# Minibinder mutations at the surface of RNA polymerase subunit sigma-24

The binder covers a largely helical surface near the C-terminal end of its target, RNA polymerase subunit sigma-24, where leucine and aromatic side chains lie among charged ones. The starting design has 74 residues and four helices, with helix 2 supplying much of the contact.

Target sequence: MKFDMITTSEQLVEHALKEYESPLIGFAIGIVRDHDRARDVVQDTFIRLYKQDVDKVKSGLKSWLFTVCRNRALDVLRKEKRMVSVDDEILQKEPSNVTSPDLSADRHERLDEVHQKMESLSENQQLVIRLKFEQGMSYQEISEQTGLSSSNVGFLLHNGLKKLREILPKDLLN

Starting design: MEFSEFVKKEIEEFSEYSEGKSLEEIVEDFAHALAIIVYKHPNEELISKFHNYSNNPSEENFEKLMEAYKKFLE

Structure prediction before any mutation:
């Protein structure tokens, strides 16, 4: 069904699932660092979409979805910080099981390296880089979604990219 | 060569925060940023065009890379 013909909440959600579910899950994983939590965040996002006025949300569907998804993912992080106990002071127990079964060993290692280097950036730097390059948002669209000024978006993006270039292996591009 | 409207728009926006850099430097910086996508969201066409640009930097190869990137976004 073409997007212009969408008139009901059911049709809108079906379209949005086909177009945005996988990108939203990837985006949410980047924030909550947990596949099951990311799926829950995205599910909540679509439940909220179902409740929206189709005519009002339709024209800004992508931006709306990523805004709500981001806010839900950040709420998950805030709850985690408040629920973190003193037991976390005891150990650096890092069971990192980041194996991706469908990637080649070389690409899997590159993915882990990029992911780890992204973590060295501030949360806002990571967010604007993801919204810009993974989702193709303009600086103005990112500004509207995040509440940051358009010039602040630009500075965060470019400073983050500069830091990534300094950290990533030089042969990544050569 | 004249870049597509997509590339012009992306590079114009990106250039506002790249003071003192040449067009070649701005294009190279944008291509470096795309490396994040190539490894995080594997897409055979995007990977192929990225490597072609990396091995032989040129405006033509950058345009081909950006064409694949546009398809990835859609």
């Amino acid at each position: 069904m073409k997007f212009d013909m969408i008139t009901t909440s059911e049709q809108l959600v079906e379209h949005a699932l086909k177009e945005y579910e996988s990108p939203l899950i990837g985006f949410a994983i980047g924030i909550v660092r947990d596949h099951d939590r990311a799926r829950d965040v995205v599910q909540d996002t679509f439940i909220r979409l179902y409740k929206q006025d189709v005519d009002k949300v339709k024209s800004g569907l992508k931006s709306w979805l990523f805004t709500v998804c981001r806010n839900r993912a950040l709420d998950v992080l805030r709850k985690e910080k408040r629920m973190v106990s003193v037991d976390d002071e005891i150990l650096q127990k890092e069971p990192s099981n980041v194996t991706s079964p469908d990637l080649s060993a070389d690409r899997h290692e590159r993915l882990d390296e990029v992911h780890q280097k992204m973590e060295s950036l501030s949360e806002n730097q990571q967010l604007v880089i993801r919204l810009k390059f993974e989702q193709g948002m303009s600086y103005q669209e990112i500004s509207e979604q995040t509440g940051l000024s358009s010039s602040n978006v630009g500075f965060l993006l470019h400073n983050g990219l500069k830091k990534l270039r300094e950290i990533l292996p030089k042969d990544l591009l050569n | 060569m004249e870049f597509s409207e997509f590339v012009k728009k992306e590079i114009e926006e990106f250039s506002e925060y790249s003071e003192g850099k040449s067009l070649e430097e701005i294009v190279e910086d944008f291509a470096h940023a795309l490396a994040i996508i190539v490894y995080k969201h594997p897409n055979e066409e995007l990977i192929s065009k990225f490597h072609n640009y990396s091995n032989n930097p040129s405006e033509e190869n950058f345009e081909k890379l950006m064409e694949a990137y546009k398809k990835f976004l859609e």

All structures and outcomes here are computed predictions, with no experimental check. Each variant is compared with the parent sequence, meaning the best design up to that point. Residues numbered above 100 belong to the target, and the others named here belong to the binder.

## F30T, I36W and L73K

The variant with F30T, I36W and L73K is far inferior by the score. In helix 2, I36 rests against L164, whereas tryptophan also reaches M118, Q126, I129 and R130, and the binder shifts, perhaps to accommodate the ring. T30 still meets F133, but K73 in helix 4 loses the leucine's contact with Q135 and G136.

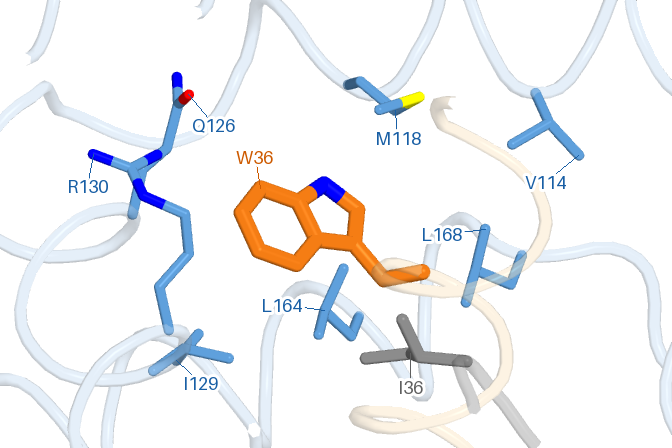
I36W among target M118, I129, R130 and L164, with the old side chain gray, the new one orange and target residues blue. These views use one predicted model apiece and draw its polar contacts as dashes; the text follows the consensus of the predictions, so the two can differ.

## I36V and P42V

Combining I36V with P42V is expected to give a much weaker binder. The parent sequence sets I36 against L164 and the loop residue P42 against L103 and R107. The variant cannot be placed reliably, so its contacts are unknown. A shorter side chain at 36 or a less rigid loop could be responsible.

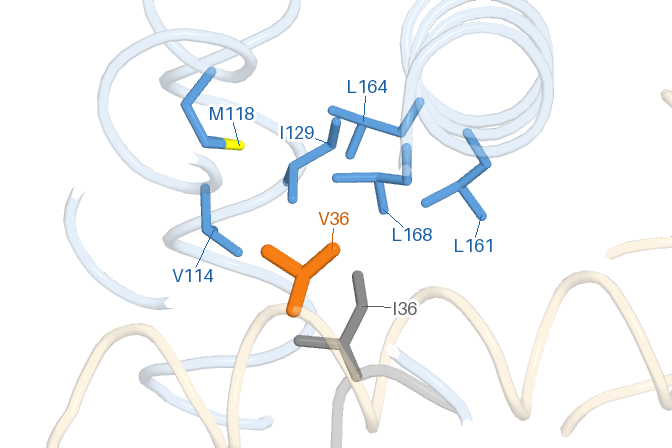
I36V with target V114, L161, L164 and L168.

## S18R, L34M and L73N

S18R, L34M and L73N together are far inferior by the score. The loop residue S18 only grazes H158, and L34 in helix 2 only grazes F133, while L73 lies against Q135 and G136. No dependable binding arrangement emerges. Losing the nonpolar leucine at 73 is one possible cause.

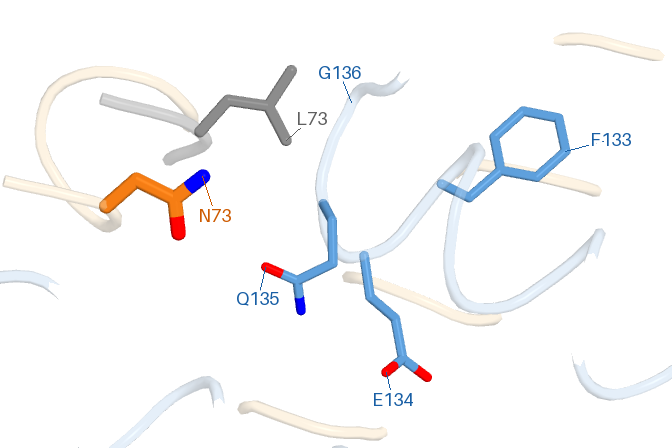
L73N, overlaid on the parent's pose, with target F133, E134, Q135 and G136.

## H32F and I47T

With H32F and I47T, the design is expected to be a stronger binder. H32 in helix 2 touches R165 and L173. Phenylalanine keeps both and adds L161, L164 and L168, plausibly because a nonpolar ring suits this leucine cluster. In helix 3, T47 gives up a marginal contact with R107. The contacts point to F32, though it is not tested alone. Both mutations enter the parent sequence.

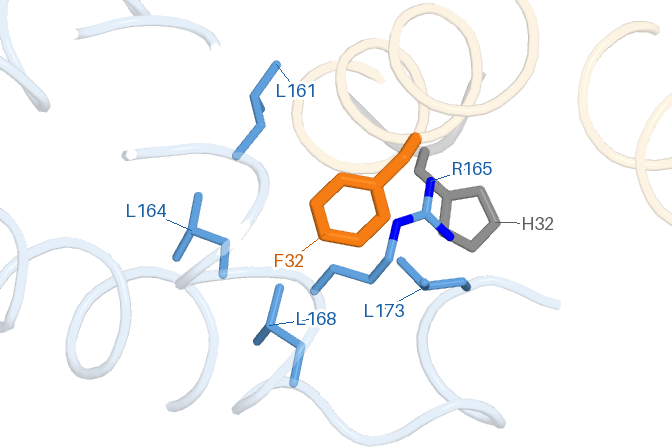
H32F with target L161, L164, R165, L168 and L173.

## D29E, Y39V and K40L

Making D29E, Y39V and K40L, all in helix 2, yields a design that is superior by the score. Position 29 trades a salt bridge with R165 for a hydrogen bond to H158 and packing against H158 and L161. V39 keeps the tyrosine's contact with R110 and meets V114 instead of L172. L40 replaces a salt bridge to E134 with packing against V114 and H115. Better nonpolar coverage around V114 may outweigh the lost charge pairs. All three mutations are carried forward.

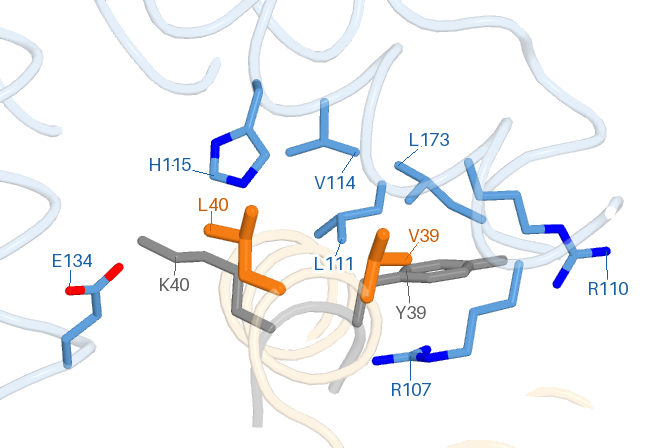
Y39V and K40L with target R110, V114, H115 and E134.

## E13K and V39P

A much weaker binder is predicted for E13K with V39P. E13 in helix 1 forms a salt bridge with K132, lies against S138 and Y139, and hydrogen-bonds to the Y139 backbone. Lysine retains only glancing contact and carries the same charge as K132. P39 keeps V114 but loses R110, and proline, lacking a backbone NH, may also disturb helix 2.

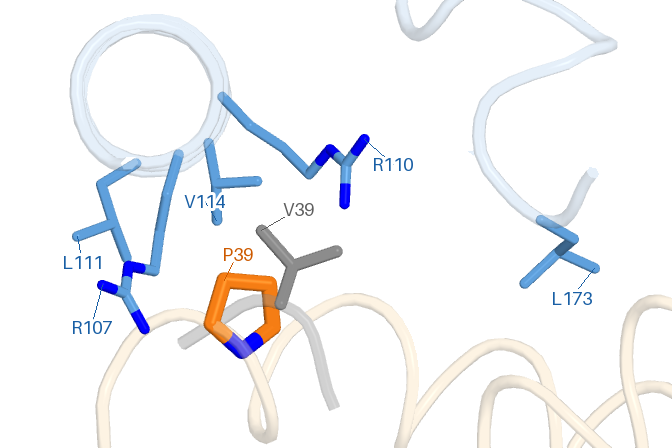
V39P with target R110, L111 and V114.

## K21L and I36L

K21L and I36L leave the score about unchanged. Loop position 21 brushes H158 with either side chain. L36 exchanges the isoleucine's packing against L164 for light contact with V114, L161, L164 and L168, suggesting that an aliphatic residue of equal size is tolerated. Neither mutation is kept.

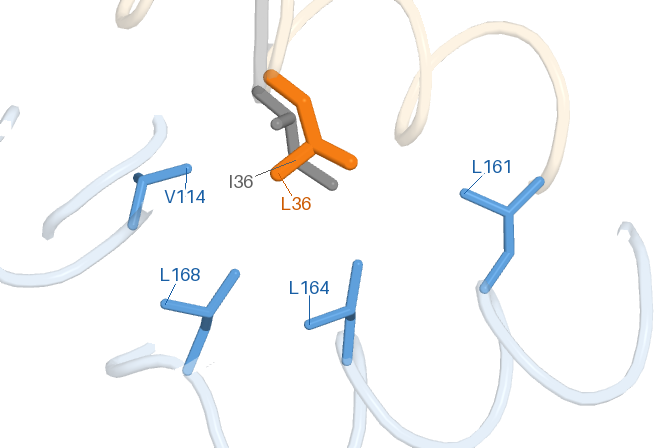
I36L with target V114, L161, L164 and L168.

## E10K and Y69K

The pair E10K and Y69K is far inferior by the score. In the parent sequence, E10 in helix 1 pairs with K132, while Y69 in helix 4 leans on F133 and hydrogen-bonds to its backbone. The variant's placement is too uncertain to read contacts from. Charge repulsion near K132 and loss of the tyrosine ring are both plausible causes.

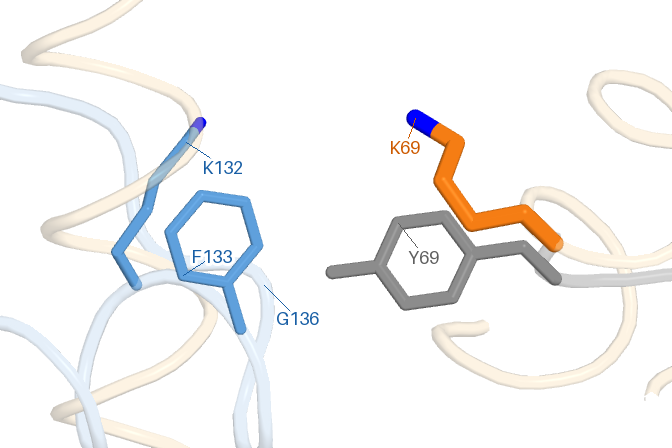
Y69K, overlaid on the parent's pose, with target K132, F133 and G136.

## L34I and I37V

Expected binding is much the same with L34I and I37V. Neither residue at 34 makes lasting contact with the target. Nearby in helix 2, the shorter V37 keeps F133 but loses E134, a contact that seems to matter little. The parent sequence stays as it is.

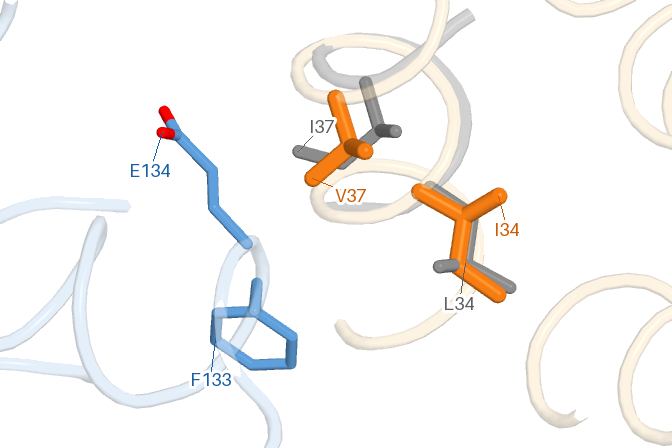
I37V and L34I with target F133 and E134.

## E13Q, F14Y and V38P

E13Q, F14Y and V38P make for a much weaker predicted binder. Q13 turns the K132 salt bridge into a neutral hydrogen bond. Y14 in helix 1 preserves the phenylalanine's packing against F133, H158 and L161 and adds hydrogen bonds to Y139 and H158. P38 skims R107, where valine had no regular partner. These contacts hardly explain so large a drop, though the lost charge or a proline within helix 2 might.

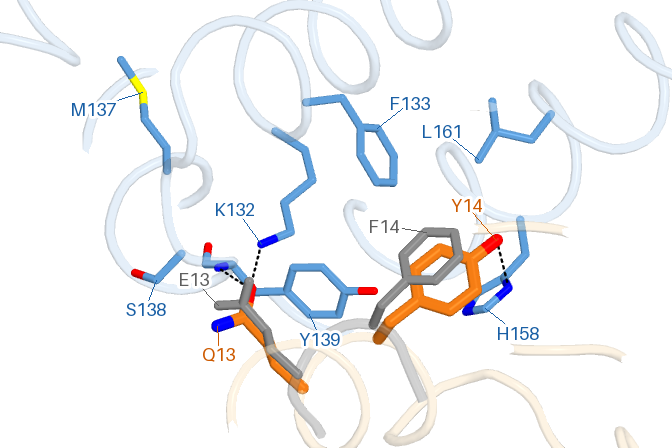
F14Y and E13Q with target K132, F133, Y139, H158 and L161.

## E29Q and F50Y

By the score, E29Q with F50Y is roughly level with the parent sequence. Q29 still hydrogen-bonds to H158 and touches L161, so a negative charge appears unnecessary here. Y50 in helix 3 meets L173 more fully than phenylalanine does, but F32 loses L161 and L173. The mutations are not adopted.

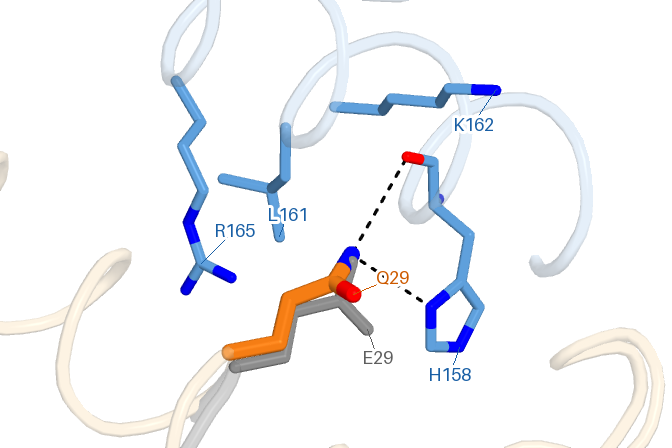
E29Q with target H158, L161, K162 and R165.

## F30M and F32N

The design carrying F30M and F32N is expected to bind much more weakly. F30 lies against F133 and F32 spans the leucine cluster, but neither replacement holds steady contact with the target. Small, polar asparagine is probably a poor match for leucines, although the loss at 30 may matter too.

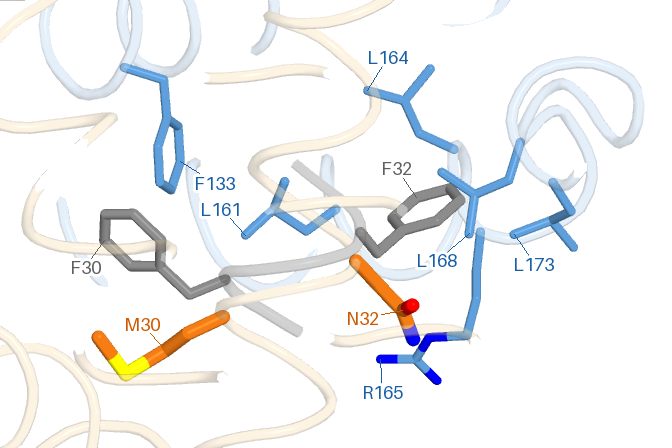
F32N and F30M with target F133, L161, L164, L168 and L173.

## F32L and Y69P

F32L with Y69P is far inferior by the score. The mutations remove the ring covering the leucine cluster and the tyrosine that holds F133, and the model finds no trustworthy placement. Proline may also distort helix 4, so this says little about leucine at 32 by itself.

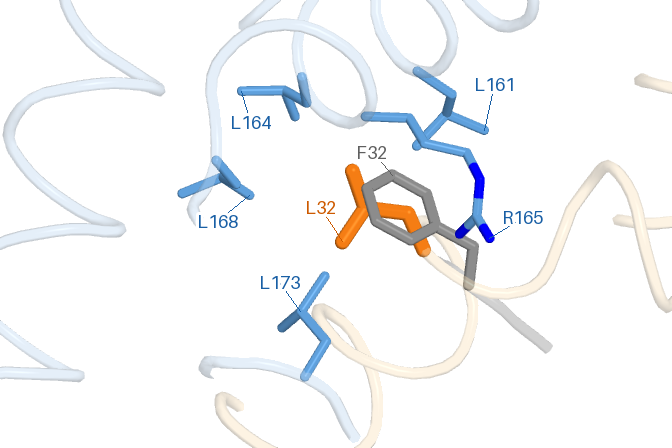
F32L, overlaid on the parent's pose, with target L161, L164, R165, L168 and L173.

## E13V, F14L and F32I

Expected binding falls sharply with E13V, F14L and F32I. V13 touches Y139 but cannot form the glutamate's polar links. L14 meets L157 in place of F133, H158 and L161, and I32 retains only L164 and R165. Any of these losses could contribute, and the smaller footprints suggest that nonpolar character alone does not replace the rings.

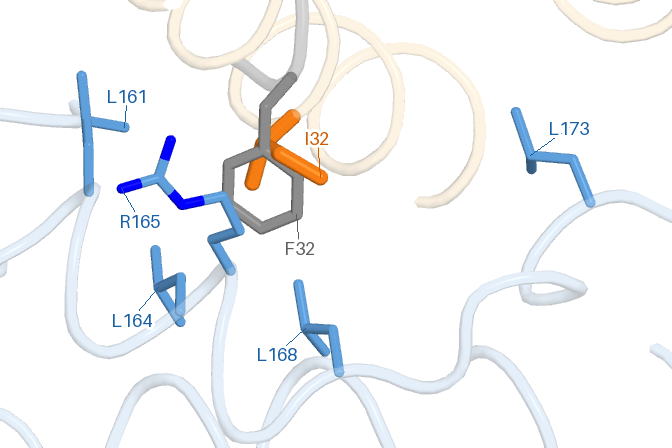
F32I with target L161, L164, R165, L168 and L173.

## F14M, V39Y and K64R

The combination of F14M, V39Y and K64R is inferior by the score. M14 gives up F133, H158 and L161 and merely brushes Y139. The restored Y39 keeps R110 and V114 and adds L172 and L173, while position 64 in helix 4 stays clear of the target. Loss of the ring at 14 seems the likeliest cause, but it is not isolated.

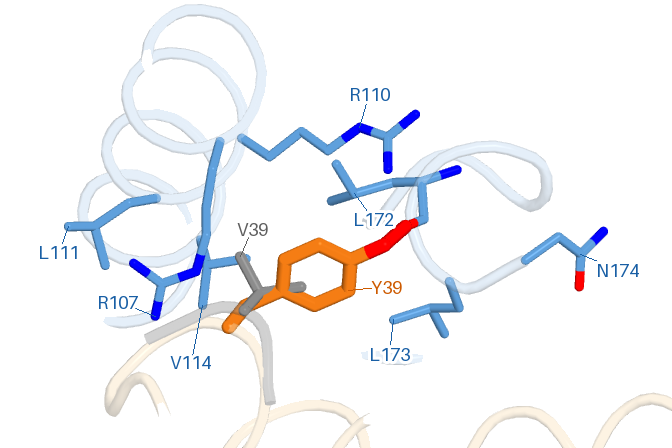
V39Y with target R110, V114, L172 and L173.

## The resulting design

The best design overall carries D29E, H32F, Y39V, K40L and I47T. It is far superior to the starting design by the score, and its interface is predicted with confidence.

Final sequence: MEFSEFVKKEIEEFSEYSEGKSLEEIVEEFAFALAIIVVLHPNEELTSKFHNYSNNPSEENFEKLMEAYKKFLE

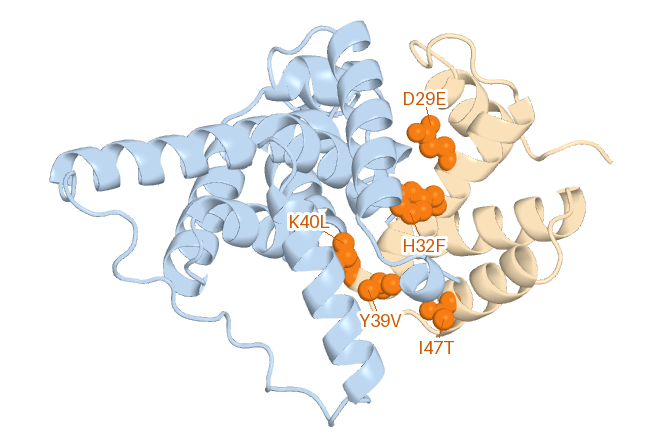
The whole final complex, with the target pale blue, the binder pale orange and side chains that differ from the start as orange spheres.

## What this target wants from a binder

The predictions favor a nonpolar face on helix 2: phenylalanine at 32 over L161, L164, L168 and L173, isoleucine or leucine at 36 near L164, and valine at 39 with leucine at 40 around V114. Position 29 suits glutamate or glutamine hydrogen-bonding to H158.

Around target F133, they favor keeping the rings of F14, F30 and Y69, with isoleucine or valine at 37 and L73 against Q135 and G136. E10 and E13 supply negative charge for K132. Y17, against Y139 and F155, and P42, against R107, extend the interface, though Y17 is never varied.

The predictions disfavor lysine facing K132, proline at 38, 39 or 69, tryptophan or valine at 36, polar residues at 73, and removal of the interface rings. Every variant combines mutations, so these preferences for individual positions remain inferences.